Scientist: The target is a phosphoesterase from Aneurinibacillus: MKVIVVSDTHGSVEHLPGILERHSHAAAFHCGDFCYPREQAPEFTYVRGNCDSDMDAPEEKVTELGALRIFQTHGHTYGVKQSAMRLRYRAMEEQANLVLFGHTHEITAIQEDGILYVNPGSLLLPRSYFLPTYALLTIEERGGGVQVEVSFRSPEGKKQPKLERTFILPSAVRN

The starting minibinder is: SFTNMSEARQRFLAQQYINILADGGIKTKAEQIAVAEKYIREVEKGDDGDPMNPVRLAIYRAALEIVKAR

Colleague: None of these binders has been made or tested; structures and binding effects alike are predictions.

Scientist: I only have budget for variants that improve binding. Does Q16D with M52I qualify?

Colleague: It doesn't; predicted binding falls sharply. The binder's Met52, in helix 3, rests against the target's Glu14, His15 and Leu124, while its Gln16, in helix 1, only grazes target Cys51. The variant has no reliable placement on the target, and this step can't separate the two mutations. The starting sequence remains the working design.

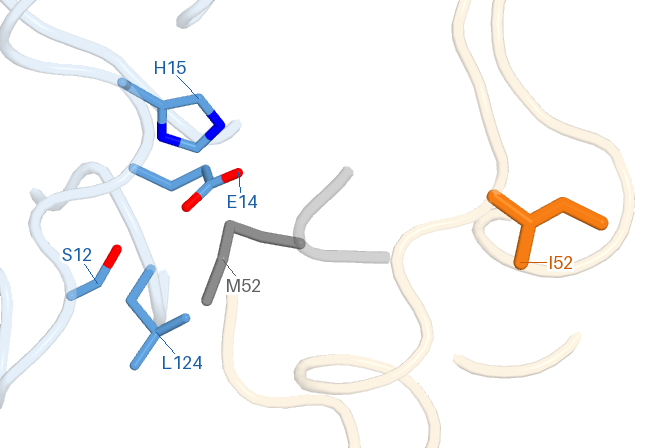
M52I overlaid on the earlier pose, with the old side chain gray, the new one orange, and target Ser12, Glu14, His15 and Leu124 blue. Here and below, any dashes link polar atoms that lie close in one sampled model; only those that persist from model to model count as bonds in the text.

Scientist: True or false: the D50K variant is predicted to bind less tightly than the working design.

Colleague: True, much less tightly. The binder's loop residue Asp50 leans on target His15 and hydrogen-bonds to it, despite lying near the target's negative Glu156. Lysine finds no lasting partner. Binder Arg56 and Ile59 gain contacts, but binder Met52 loses target Glu14 and His15. Holding that histidine seems to matter more than relieving the charge repulsion.

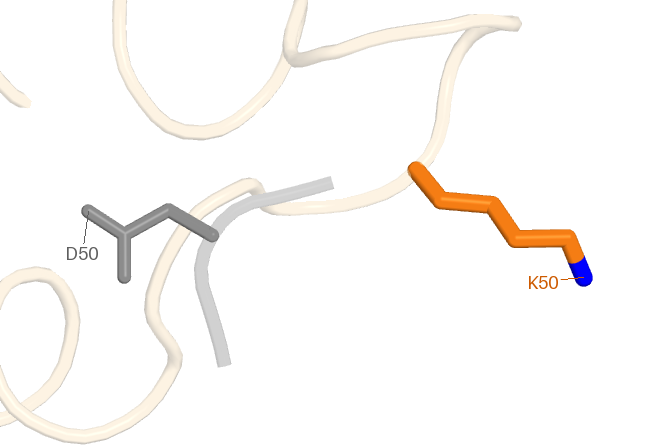
D50K, with the old binder overlaid on the new pose.

Scientist: So if I introduce F2Y, does binding go down?

Colleague: No, it's predicted to hold about steady. Phe2, in the binder's opening loop, sits against target His10, Gly11 and Leu124. Tyrosine adds a hydroxyl and keeps none of these contacts consistently. The contacts don't explain why that costs so little, and the mutation isn't kept.

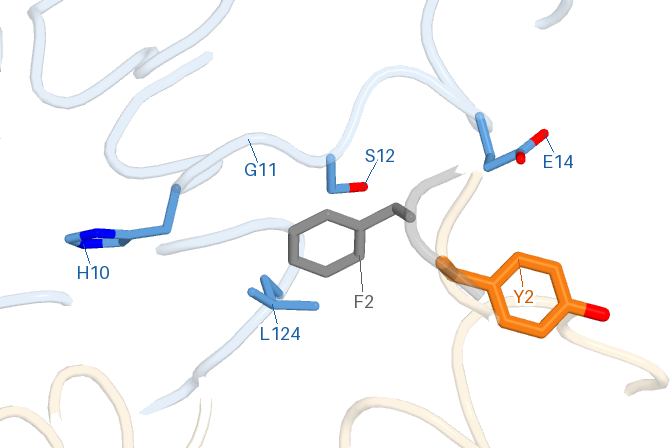
F2Y with target His10, Gly11, Ser12, Glu14 and Leu124.

Scientist: Should I be worried about what K38A with R56K does to binding?

Colleague: Yes, binding is predicted to worsen greatly, with no dependable binding arrangement. The binder's Lys38, in helix 2, touches target Phe130. Its Arg56, in helix 3, hydrogen-bonds to the backbone of target Leu123 and Leu124 and lies against Pro132. Lysine retains the charge but lacks arginine's forked set of hydrogen-bond donors. That may be the problem, though K38A could contribute.

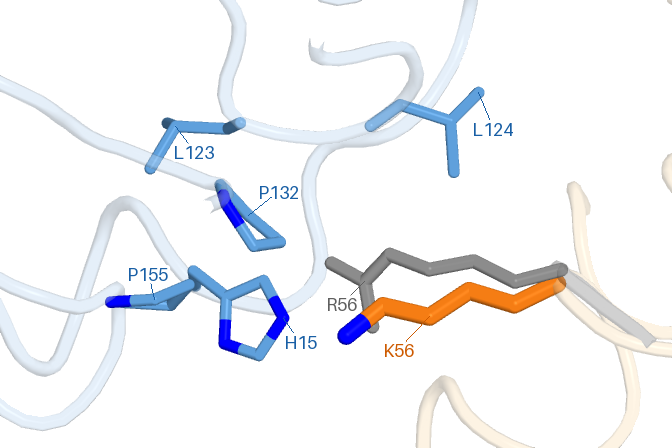
R56K with target His15, Leu123, Leu124, Pro132 and Pro155.

Scientist: Is P51Y an improvement over the working design?

Colleague: No, it's a predicted setback. The binder's loop residue Pro51 only brushes target Glu14 and His15. Tyrosine settles against that glutamate and hydrogen-bonds to its backbone, and the backbone of binder Phe2 gains a bond to it too. These additions don't explain the decline; perhaps proline's rigidity helps shape the loop.

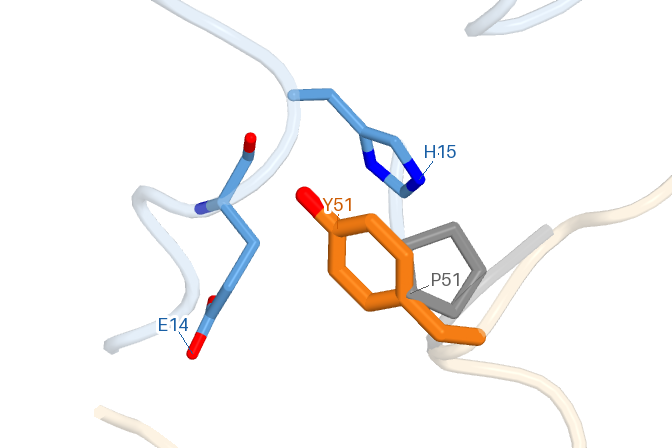
P51Y with target Glu14 and His15.

Scientist: Describe the change in predicted affinity from D50E.

Colleague: Predicted affinity falls steeply, and the binder can't be placed with confidence. Glutamate keeps the charge of binder Asp50 but is one carbon longer. Since lysine also fares badly, the hydrogen bond to target His15 probably depends on aspartate's short reach.

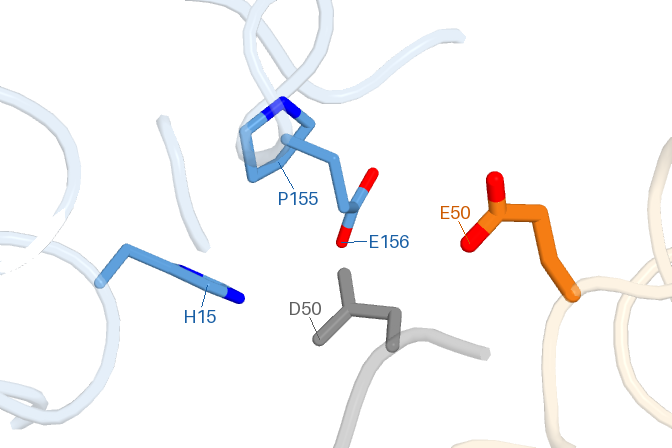
D50E overlaid on the earlier pose, with target His15, Pro155 and Glu156.

Scientist: Does R9Q with D23S earn a place in my budget?

Colleague: It doesn't; expected binding goes far down, and the binder's position becomes uncertain. Both mutations are in helix 1. The binder's Arg9 skims target His10, Gly11 and Cys35, while its Asp23 lies against target Lys81 and forms a salt bridge. Neutral serine can't supply that charge pairing, although the loss can't be assigned to either mutation alone.

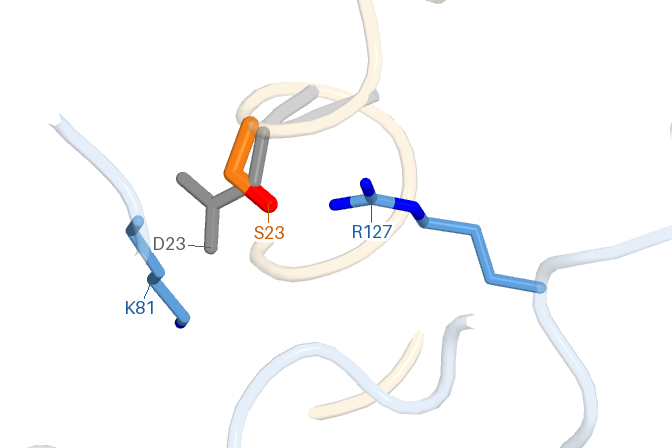
D23S overlaid on the earlier pose, with target Lys81 and Arg127.

Scientist: True or false: the D23L variant binds less tightly than the working design.

Colleague: True, far less tightly in the prediction, with no convincing fit to the target. This time binder Asp23 changes alone. Leucine has a similar branched shape but no charge, which suggests that target Lys81 needs an acidic partner and that packing can't substitute.

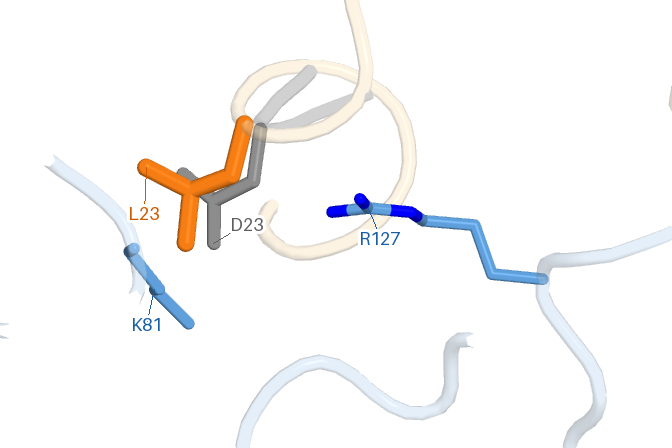
D23L overlaid on the earlier pose, with target Lys81 and Arg127.

Scientist: If I introduce G24A and R56M together, does binding go down?

Colleague: Yes, modelled binding drops a long way, and the binder sits differently. Its position 24, in helix 1, goes from grazing target Arg127 to grazing Tyr129 and Phe130. Binder Met56 meets target His10, His105 and Leu125, and its side chain can't donate arginine's hydrogen bonds. Losing those may free the binder to shift, but alanine's added methyl could also play a part.

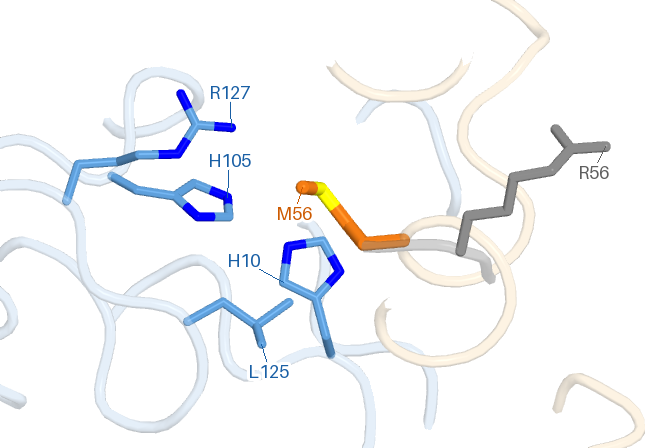
R56M, with the old binder overlaid on the new pose, beside target His10, His105, Leu125 and Arg127.

Scientist: Is K38R anything to worry about?

Colleague: No, it seems to leave predicted binding alone. Binder Lys38 touches target Phe130, whereas arginine keeps the positive charge without a persistent contact. That contact therefore looks dispensable. With nothing gained, the working design is still the starting sequence.

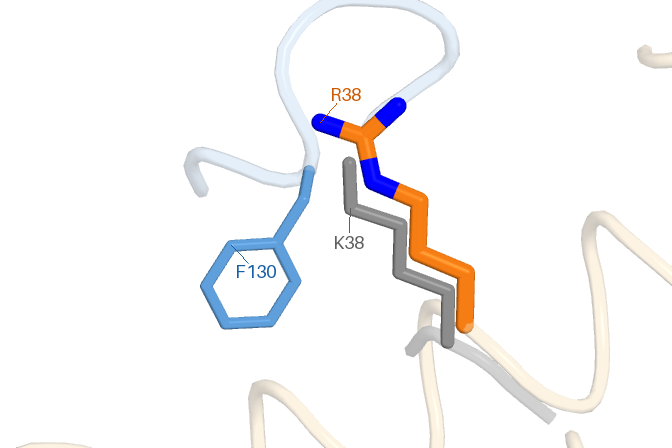
K38R with target Phe130.

Scientist: Is F2L an improvement over the working design?

Colleague: Yes, a predicted improvement, and it joins the working design. Where binder Phe2 meets target His10, Gly11 and Leu124, leucine nestles against Gly11, Ser12 and Leu124. A smaller, branched hydrophobic side chain may fit these target loops better than the flat ring of either phenylalanine or tyrosine.

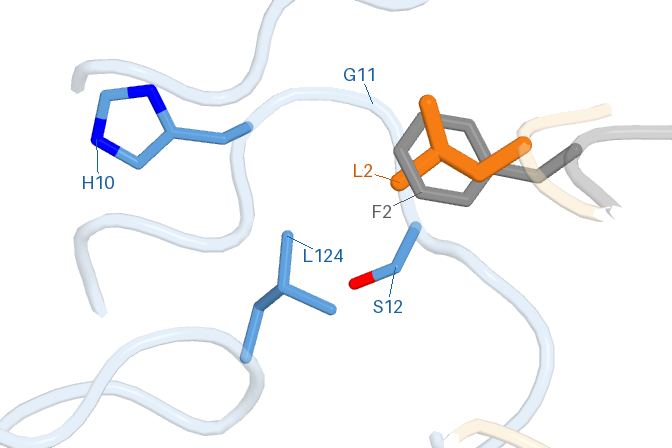
F2L with target His10, Gly11, Ser12 and Leu124.

Scientist: Describe what R9A with Y39Q does to predicted affinity.

Colleague: It falls far below that of the F2L working design, and no trustworthy complex emerges. Binder Tyr39, in helix 2, hydrogen-bonds to the backbone of target Arg127 and presses against Tyr129 and Phe130. Glutamine can hydrogen-bond but has no aromatic face. Binder Arg9 makes only glancing contacts, yet both variants that replace it fare badly, so it can't be dismissed.

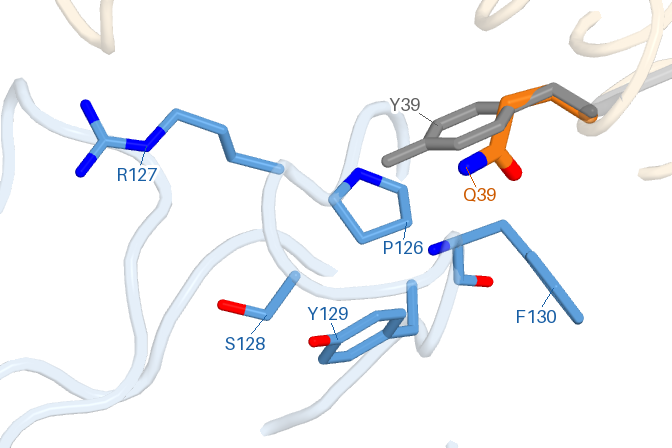
Y39Q overlaid on the earlier pose, with target Pro126, Arg127, Ser128, Tyr129 and Phe130.

Scientist: My budget still covers only improvements. Does Q16L with E42G qualify?

Colleague: It qualifies; predicted binding goes up, and both mutations are carried forward. Binder Gln16 hardly reaches target Cys51, whereas leucine rests on target His10. In helix 2, binder Glu42 lies against target Phe130, which glycine only skims. Binder Tyr60 also gains a contact with target Leu125. Added nonpolar packing could explain the gain, but neither mutation is tried alone.

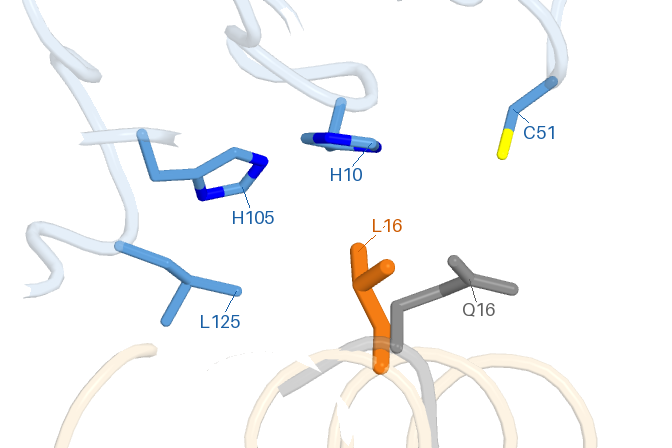
Q16L with target His10, Cys51, His105 and Leu125.

Scientist: True or false: V55F makes this new working design bind less tightly.

Colleague: True, it's expected to bind less tightly. Binder Val55, in helix 3, just brushes target Leu124. Phenylalanine finds no stable contact, and binder Leu2 loses its contact with target Gly11. The larger ring may disturb nearby packing, so valine stays.

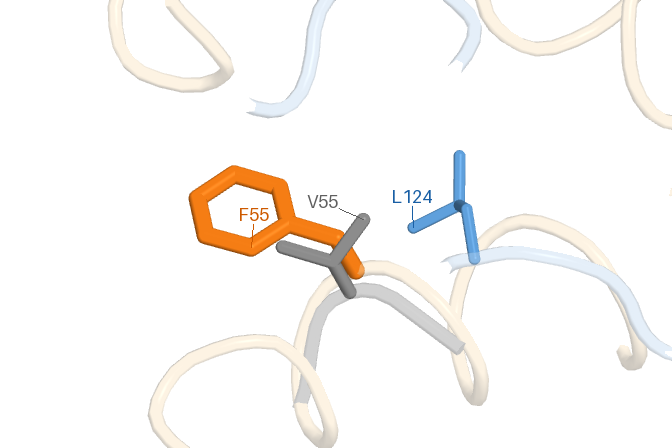
V55F with target Leu124.

Scientist: So if I introduce M52F, does binding go down?

Colleague: Yes, computed binding drops heavily. Binder Met52 fits against target Ser12, Glu14, His15 and Leu124, and phenylalanine holds none of them. Binder Tyr17 picks up target Leu125, but binder Asp50 stops resting on target His15, and binder Arg56 loses its hydrogen bond to target Leu123. A rigid ring probably can't follow this surface as flexible methionine does.

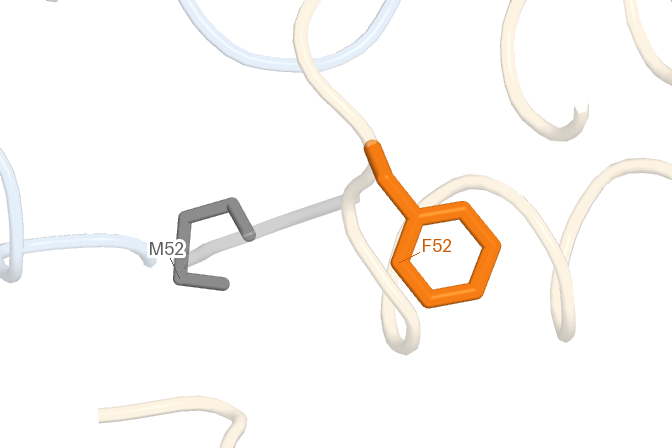
M52F, with the old binder overlaid on the new pose.

Scientist: Which design comes out best overall?

Colleague: The one carrying F2L, Q16L and E42G. It's predicted to bind far better than the start, with a confidently modelled interface: SLTNMSEARQRFLAQLYINILADGGIKTKAEQIAVAEKYIRGVEKGDDGDPMNPVRLAIYRAALEIVKAR

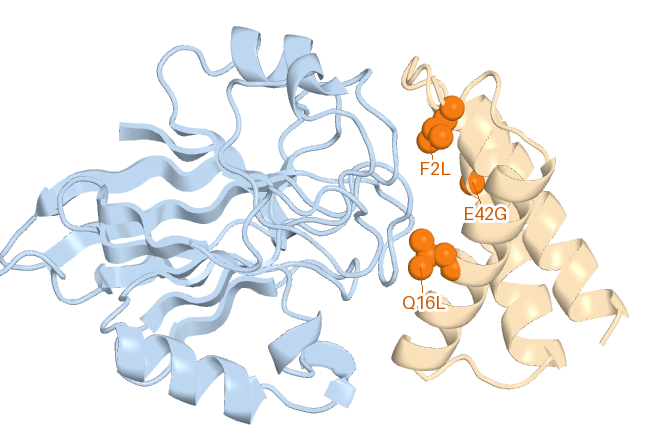
The final complex, with the target pale blue, the binder pale orange, and side chains that differ from the start as orange spheres.

Scientist: What does this target want from a binder?

Colleague: The predictions favor precise polar anchors surrounded by hydrophobic packing. The best-supported anchors are binder Asp23, pairing with target Lys81, and binder Asp50, hydrogen-bonding to target His15. Binder Arg56 and Tyr39 bond to the target backbone at Leu123 and Leu124, and at Arg127, respectively. Both look worth keeping, as does binder Arg9, which bonds to the backbone of target His10 in the final design, though all three change only in paired mutations.

For packing, the predictions favor leucine at binder position 2, flexible methionine at 52, and leucine at 16 together with glycine at 42. Binder Leu13, Ile20, Ile59 and Tyr60 also line the interface but are never varied, while position 38 tolerates lysine or arginine.

The predictions disfavor removing the binder's negative charge at 23, lengthening the side chain at 50, or putting aromatic rings at 51, 52 or 55, even when a ring adds contacts.